# Redesigning a minibinder for a Taibaiella universal stress protein

The target is a nucleotide-binding universal stress protein of the UspA family, from Taibaiella.

Target sequence: MKNVIIPTDFSIKSLKLIHAAVDRFGEATLNITLVHGLTPDHSISGLLMLTKRLDVSKLMTEEFNAACEVIRNKYGTTIHRLKIECYYGTSRSYMRSFLEARQTDAIILPADYEFKKAVKASTDIVPELVKAGYPVFYETLRTGGLQVAEDASLSELLHI

Starting binder: MSEIRKLAYKILDEVAEELVKEAIEEIKQGRALHDVYDEYIVKYNYIAAKLEREVDEYEDENQ

Structure prediction before any mutation:
């Protein structure tokens, strides 16, 4: 069983990194966690919302959800669990705590990737993932440097 | 959703309520909101992640 962390901006394009995880570690059964970073709201309102801010589904489009289901079906024997989570940290120690609690074996990062905010609070966590001291593997999203529309059809992006 | 996972989420709601009460008391006692917020969100997320992992392991063993 391998526990793999992959950053996502909730684009279908970001899900291509799952193919890379299967290619590298597919001899083992995988637990994959897709992680989206959010800037914490350091306010009394933000604190009171602690119990209510863990619902990542409010950030996901129907197209992203459908793409995740296609991936679960495609890799049903290799991917044991596919989770989607938010990361609300701003510190190196929080990133280490986050990864430790998930028993992280590897992190897969995009080599050529422009971060897009899903919401105003969205943040790019790739710099913090690199610094966390876990095994990091860079993968080129199959754009090859070519112009691939970020909203390309589900089949084109997932090679289905 | 499994019954054990539903129970775990109910427990996490109770943990969050207790942590928020404690955080508010520390703010009332003069600690900076920023510091209290960061400390308590880290505590909650670590507890939640560990509990969810234990539920996952239980479900895997009892599937």

All structures and changes in binding described here are computed predictions, not measurements.

## 1. D56E

D56, on the binder's second helix, forms salt bridges with the target's R81 and K83 and makes a backbone hydrogen bond to R81. Lengthening it to glutamate leaves predicted affinity about the same. E56 keeps the salt bridges, though the hydrogen bond disappears, as does the bridge from binder E52 to K83. Either acid seems to suit this basic patch, and D56 stays.

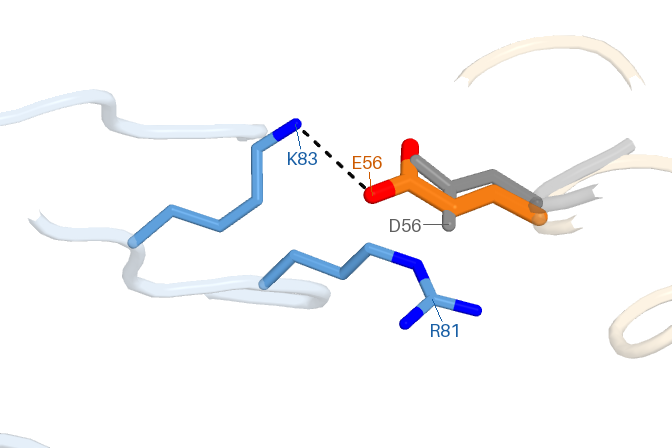
D56E beside target R81 and K83, with the old side chain in gray, the new one in orange and target residues in blue. Here and below, any dashes link polar atoms that lie close in one sampled model; a bond that most other predictions lack is treated as absent in the text.

## 2. R53K

Binder R53, one turn away, hydrogen-bonds to the backbone of target A101 and rests against Q103. The lysine version ranks level with the starting design. K53 gives up the bond to A101 and makes one to Q103, so the exchange may simply even out.

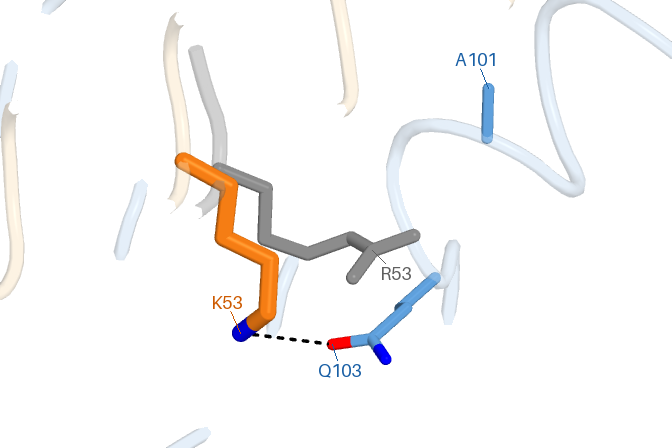
R53K with target A101 and Q103.

## 3. E17D

In the binder's first helix, E17 only grazes target T51. Shortening it to aspartate has no clear effect on predicted binding. D17 grazes the same residue, and so light a contact probably contributes little at either length.

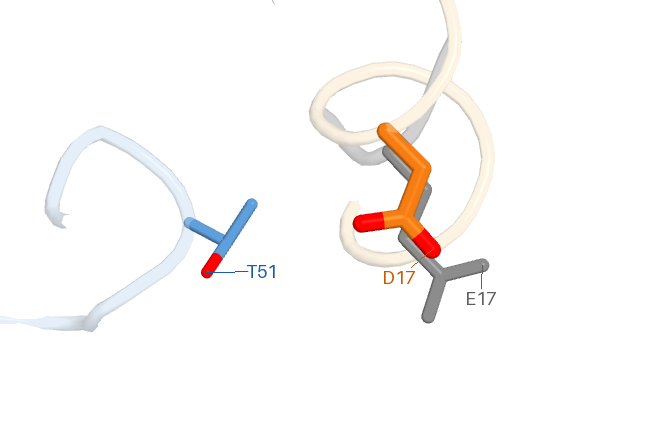
E17D near target T51.

## 4. A49R

A49, in the binder's second helix, sits against target A101. With arginine here, the design is a far poorer predicted binder. No reliable bound arrangement emerges, so its contacts cannot be described. A likely explanation is that a long side chain cannot fit where a methyl group meets the target, and its positive charge may also be unwelcome near target R102. Alanine stays.

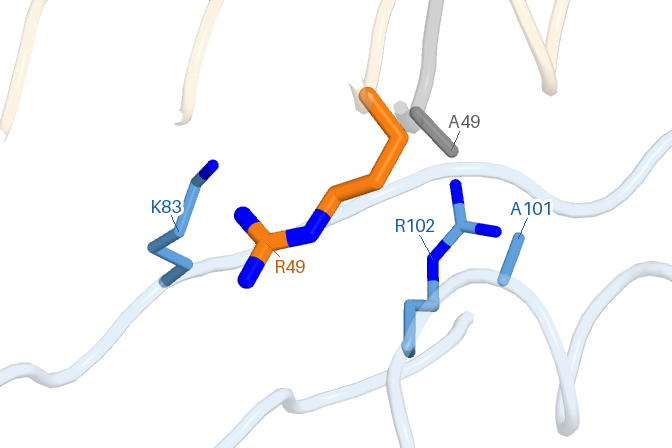
A49R with target K83, A101 and R102.

## 5. V42S

Binder V42 lies against the ring of target Y94. Replacing it with serine is predicted to strengthen binding. S42 still touches Y94 and adds a hydrogen bond to S97, suggesting that a small polar group suits this spot better than a branched hydrophobic one.

Other binder residues adjust too: D38 gains a hydrogen bond to target T90, R53 gains one to Q103, and Y46 meets E100, while E59 loses its salt bridge to R81. The benefit may therefore come partly from how the whole helix settles. V42S is carried forward.

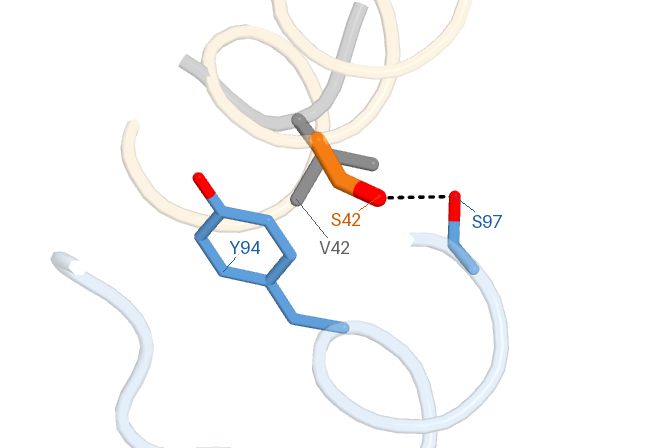
V42S with target Y94 and S97.

## 6. A16S

On the first helix, binder A16 rests against target T51. With serine in its place, the design ranks alongside the best design so far. S16 only brushes L50 and T51, and its hydroxyl finds no steady partner on the target, which may be why it adds nothing.

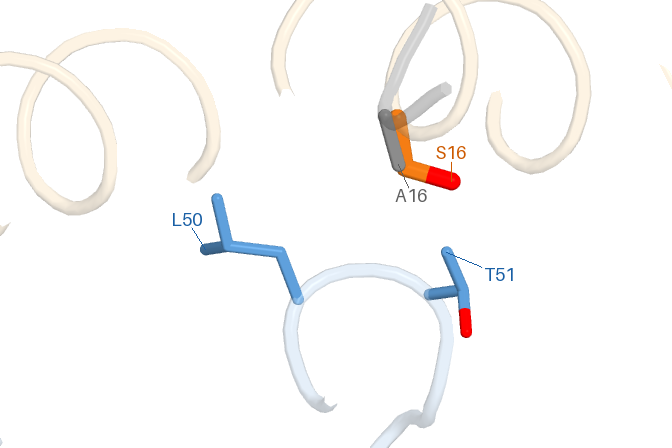
A16S near target L50 and T51.

## 7. D38Q

D38, in the binder's second helix, hydrogen-bonds to target H42 and T90. Predicted affinity is higher with glutamine. Q38 keeps those bonds, adds others to the backbone of Y88 and T90, and lies along G89 and T90, although binder H34 loses its hydrogen bond to H42.

Glutamine reaches farther than aspartate, and its amide can donate hydrogen bonds as well as accept them. That plausibly makes it a better match for the exposed backbone of this target loop. D38Q joins V42S.

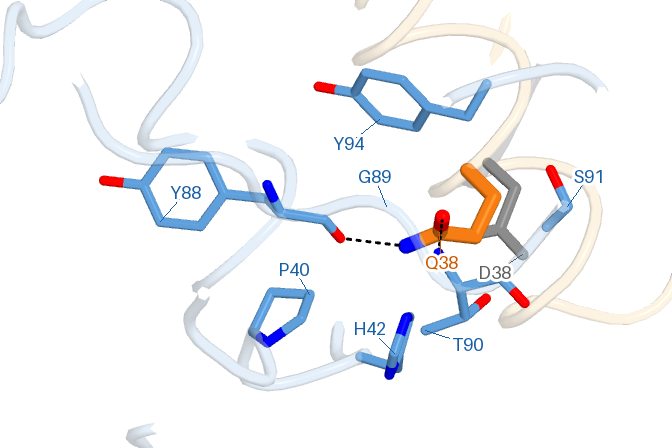
D38Q among target P40, H42, Y88, G89, T90, S91 and Y94.

## 8. H34Q

Binder H34 now leans on target H42 and hydrogen-bonds to T90. Substituting glutamine makes little difference to predicted binding. Q34 stays against H42 without the bond to T90, which suggests that this bond is dispensable. Histidine is retained.

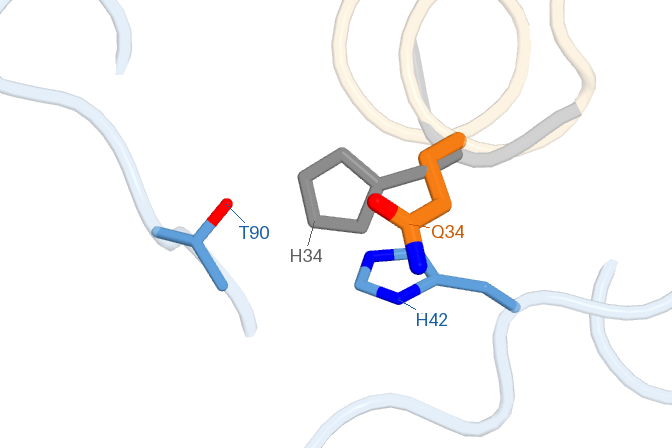
H34Q with target H42 and T90.

## 9. N45D

In the best design so far, N45 on the second helix touches target Y94 and F98 and hydrogen-bonds to R102. The aspartate version is a better predicted binder. D45 forms a salt bridge with R102 and stays against F98, losing the Y94 contact, while binder K50 comes to rest on target A101.

Aspartate has nearly the shape of asparagine, so charge is the likely source of the gain. Pairing with R102 apparently outweighs the cost of being near the target's acidic E85. N45D is kept, along with V42S and D38Q.

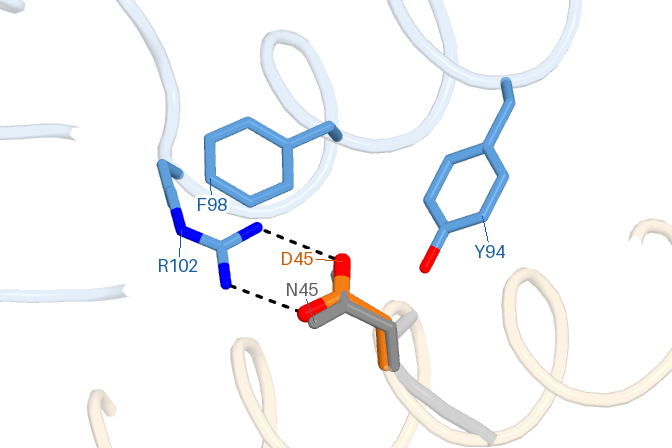
N45D with target Y94, F98 and R102.

## 10. D56E

This substitution returns in the updated binder, where D56 still pairs with target R81 and K83. Predicted affinity again holds steady. E56 preserves the salt bridges, and binder R5 is no longer close to the similarly charged R81, a change that brings no evident benefit. The length of this acid appears to matter little, and D56 remains.

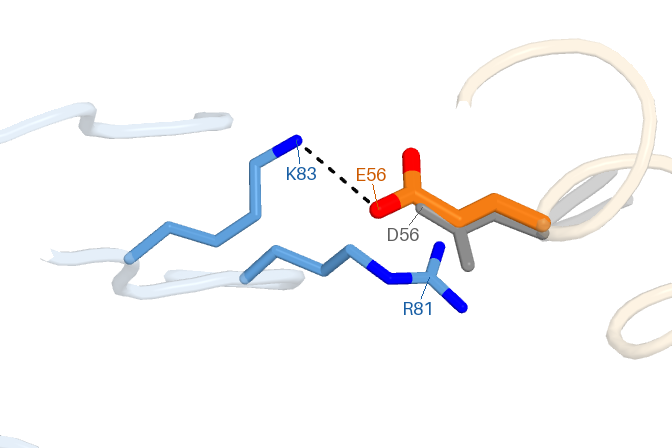
D56E in the updated binder, with target R81 and K83.

## 11. I4V

I4, early in the binder's first helix, has no lasting contact with the target. Trimming it to valine leaves the ranking essentially unchanged. V4 is equally out of reach, as expected for a shorter side chain.

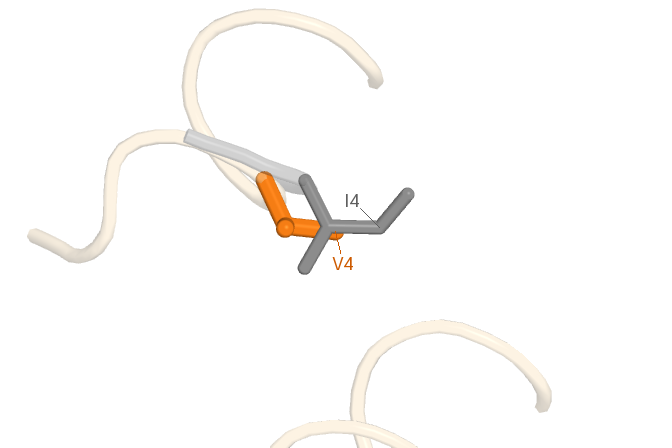
I4V, with no target residue near enough to be drawn.

## 12. I41V

Binder I41, on the second helix, nestles against target L50, Y88 and Y94. The valine design is a comparable predicted binder. V41 keeps L50 and Y94 but loses Y88, while binder Q38 touches Y94 and S42 regains a hydrogen bond to S97 that had lapsed. These neighbors may make up for the missing carbon. I41 is retained.

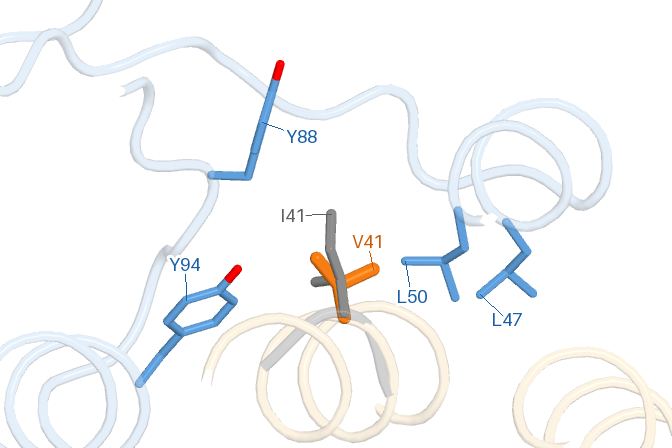
I41V with target L47, L50, Y88 and Y94.

## 13. S2T

S2 sits in the loop at the start of the binder and makes no consistent target contact. Threonine neither raises nor lowers predicted affinity appreciably. T2 also stays clear of the target, so its added methyl group has no surface there to cover.

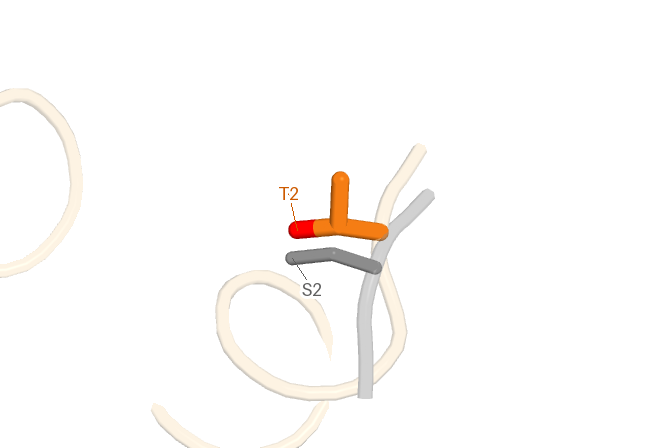
S2T, with no target residue within drawing range.

## 14. E17H

Binder E17, with its faint contact to target T51, is now changed to histidine. The design ranks about level with the best design so far. H17 has no steady contact with the target. Taken with E17D, this suggests that neither charge nor shape matters much here.

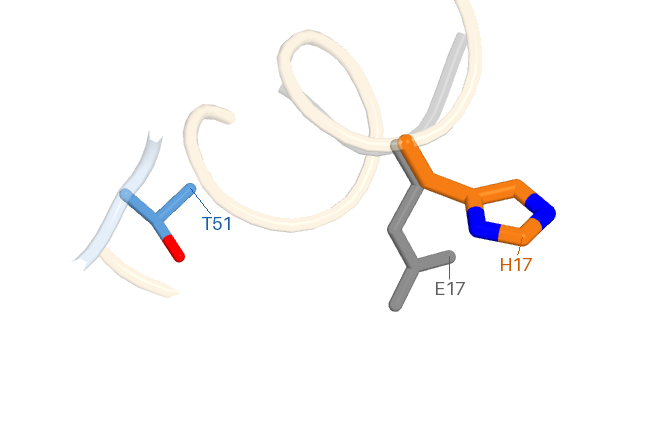
E17H near target T51.

## 15. D13E

One turn earlier, binder D13 also just skims target T51. Predicted binding is much the same with glutamate. Despite its longer reach, E13 finds no regular partner on the target, and the lost touch was probably too light to matter.

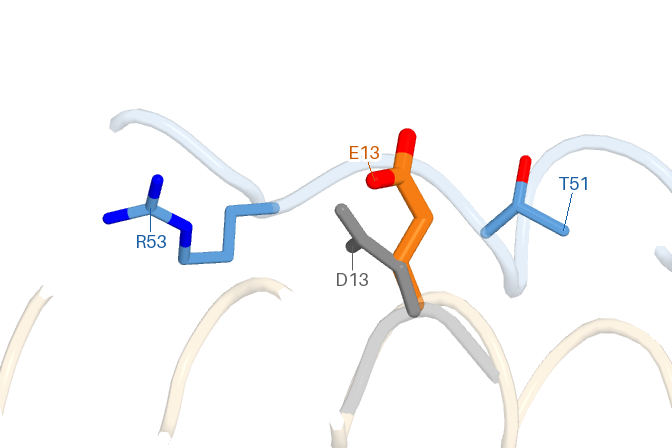
D13E with target T51 and R53.

## 16. A16N

The binder's A16, still against target T51, is this time enlarged to asparagine. Predicted affinity stays roughly where it was. N16 keeps the T51 contact, while binder Y44 loses touch with target L50. Like serine, asparagine seems to be accommodated without gaining a hydrogen bond to the target.

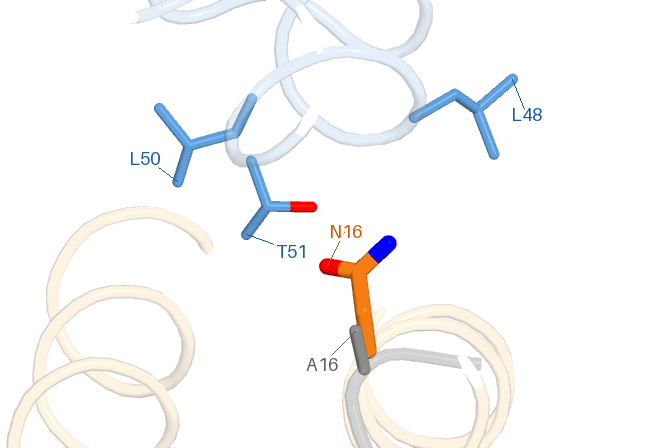
A16N with target L48, L50 and T51.

## 17. Y9W

Y9, in the binder's first helix, makes only glancing contact with the target's R53. The tryptophan design ranks no higher or lower to any clear degree. W9 does lie more fully against that arginine, and the contacts do not explain why this brings no gain. Y9 stays.

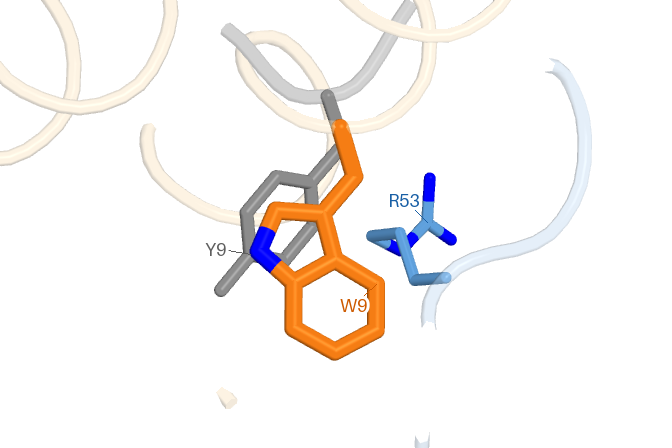
Y9W beside target R53.

## The final design

The best design overall carries D38Q, V42S and N45D, all on the second helix. It is a far better predicted binder than the starting design, and its interface is modelled with confidence.

Final binder: MSEIRKLAYKILDEVAEELVKEAIEEIKQGRALHDVYQEYISKYDYIAAKLEREVDEYEDENQ

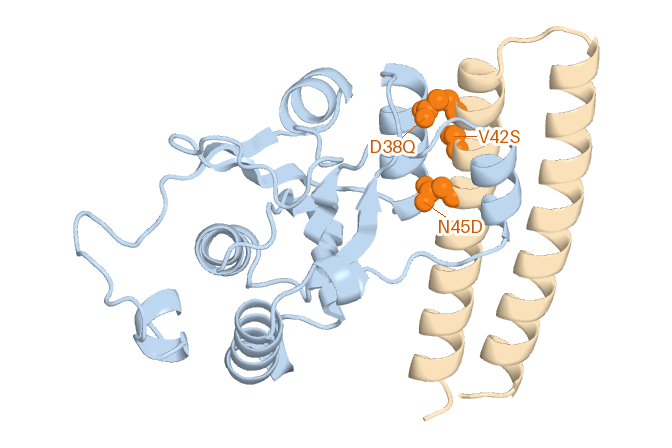
The final complex, with the target in pale blue, the binder in pale orange and the side chains changed from the start as orange spheres.

## What this target wants from a binder

The predictions favor polar side chains matched to their partners along the binder's second helix. At position 38, glutamine reaches target H42 and the loop from Y88 to T90. At 42, serine is preferred to valine beside Y94, though its bond to S97 comes and goes and is absent from the final model. At 45, aspartate supplies a negative charge for R102.

Around these lies a largely nonpolar contact surface. Binder L33 and Y37 cover the target stretch from P40 to L47, while V20, A23, I41 and Y44 meet L47 or L50, and Y46 lies over S97, E100 and A101. Of these, only position 41 was varied, and it accepts isoleucine or valine.

Farther along, the models accept arginine or lysine at binder position 53, near target Q103, and either acid at 56, facing R81 and K83. Binder D60 also pairs with R81.

The main thing the predictions argue against is arginine at binder position 49, and by inference other bulky residues there, where alanine fits closely against target A101 and R102. The substitutions tried in and before the first helix leave predicted affinity about the same, so the middle of the second helix looks the more rewarding place to refine.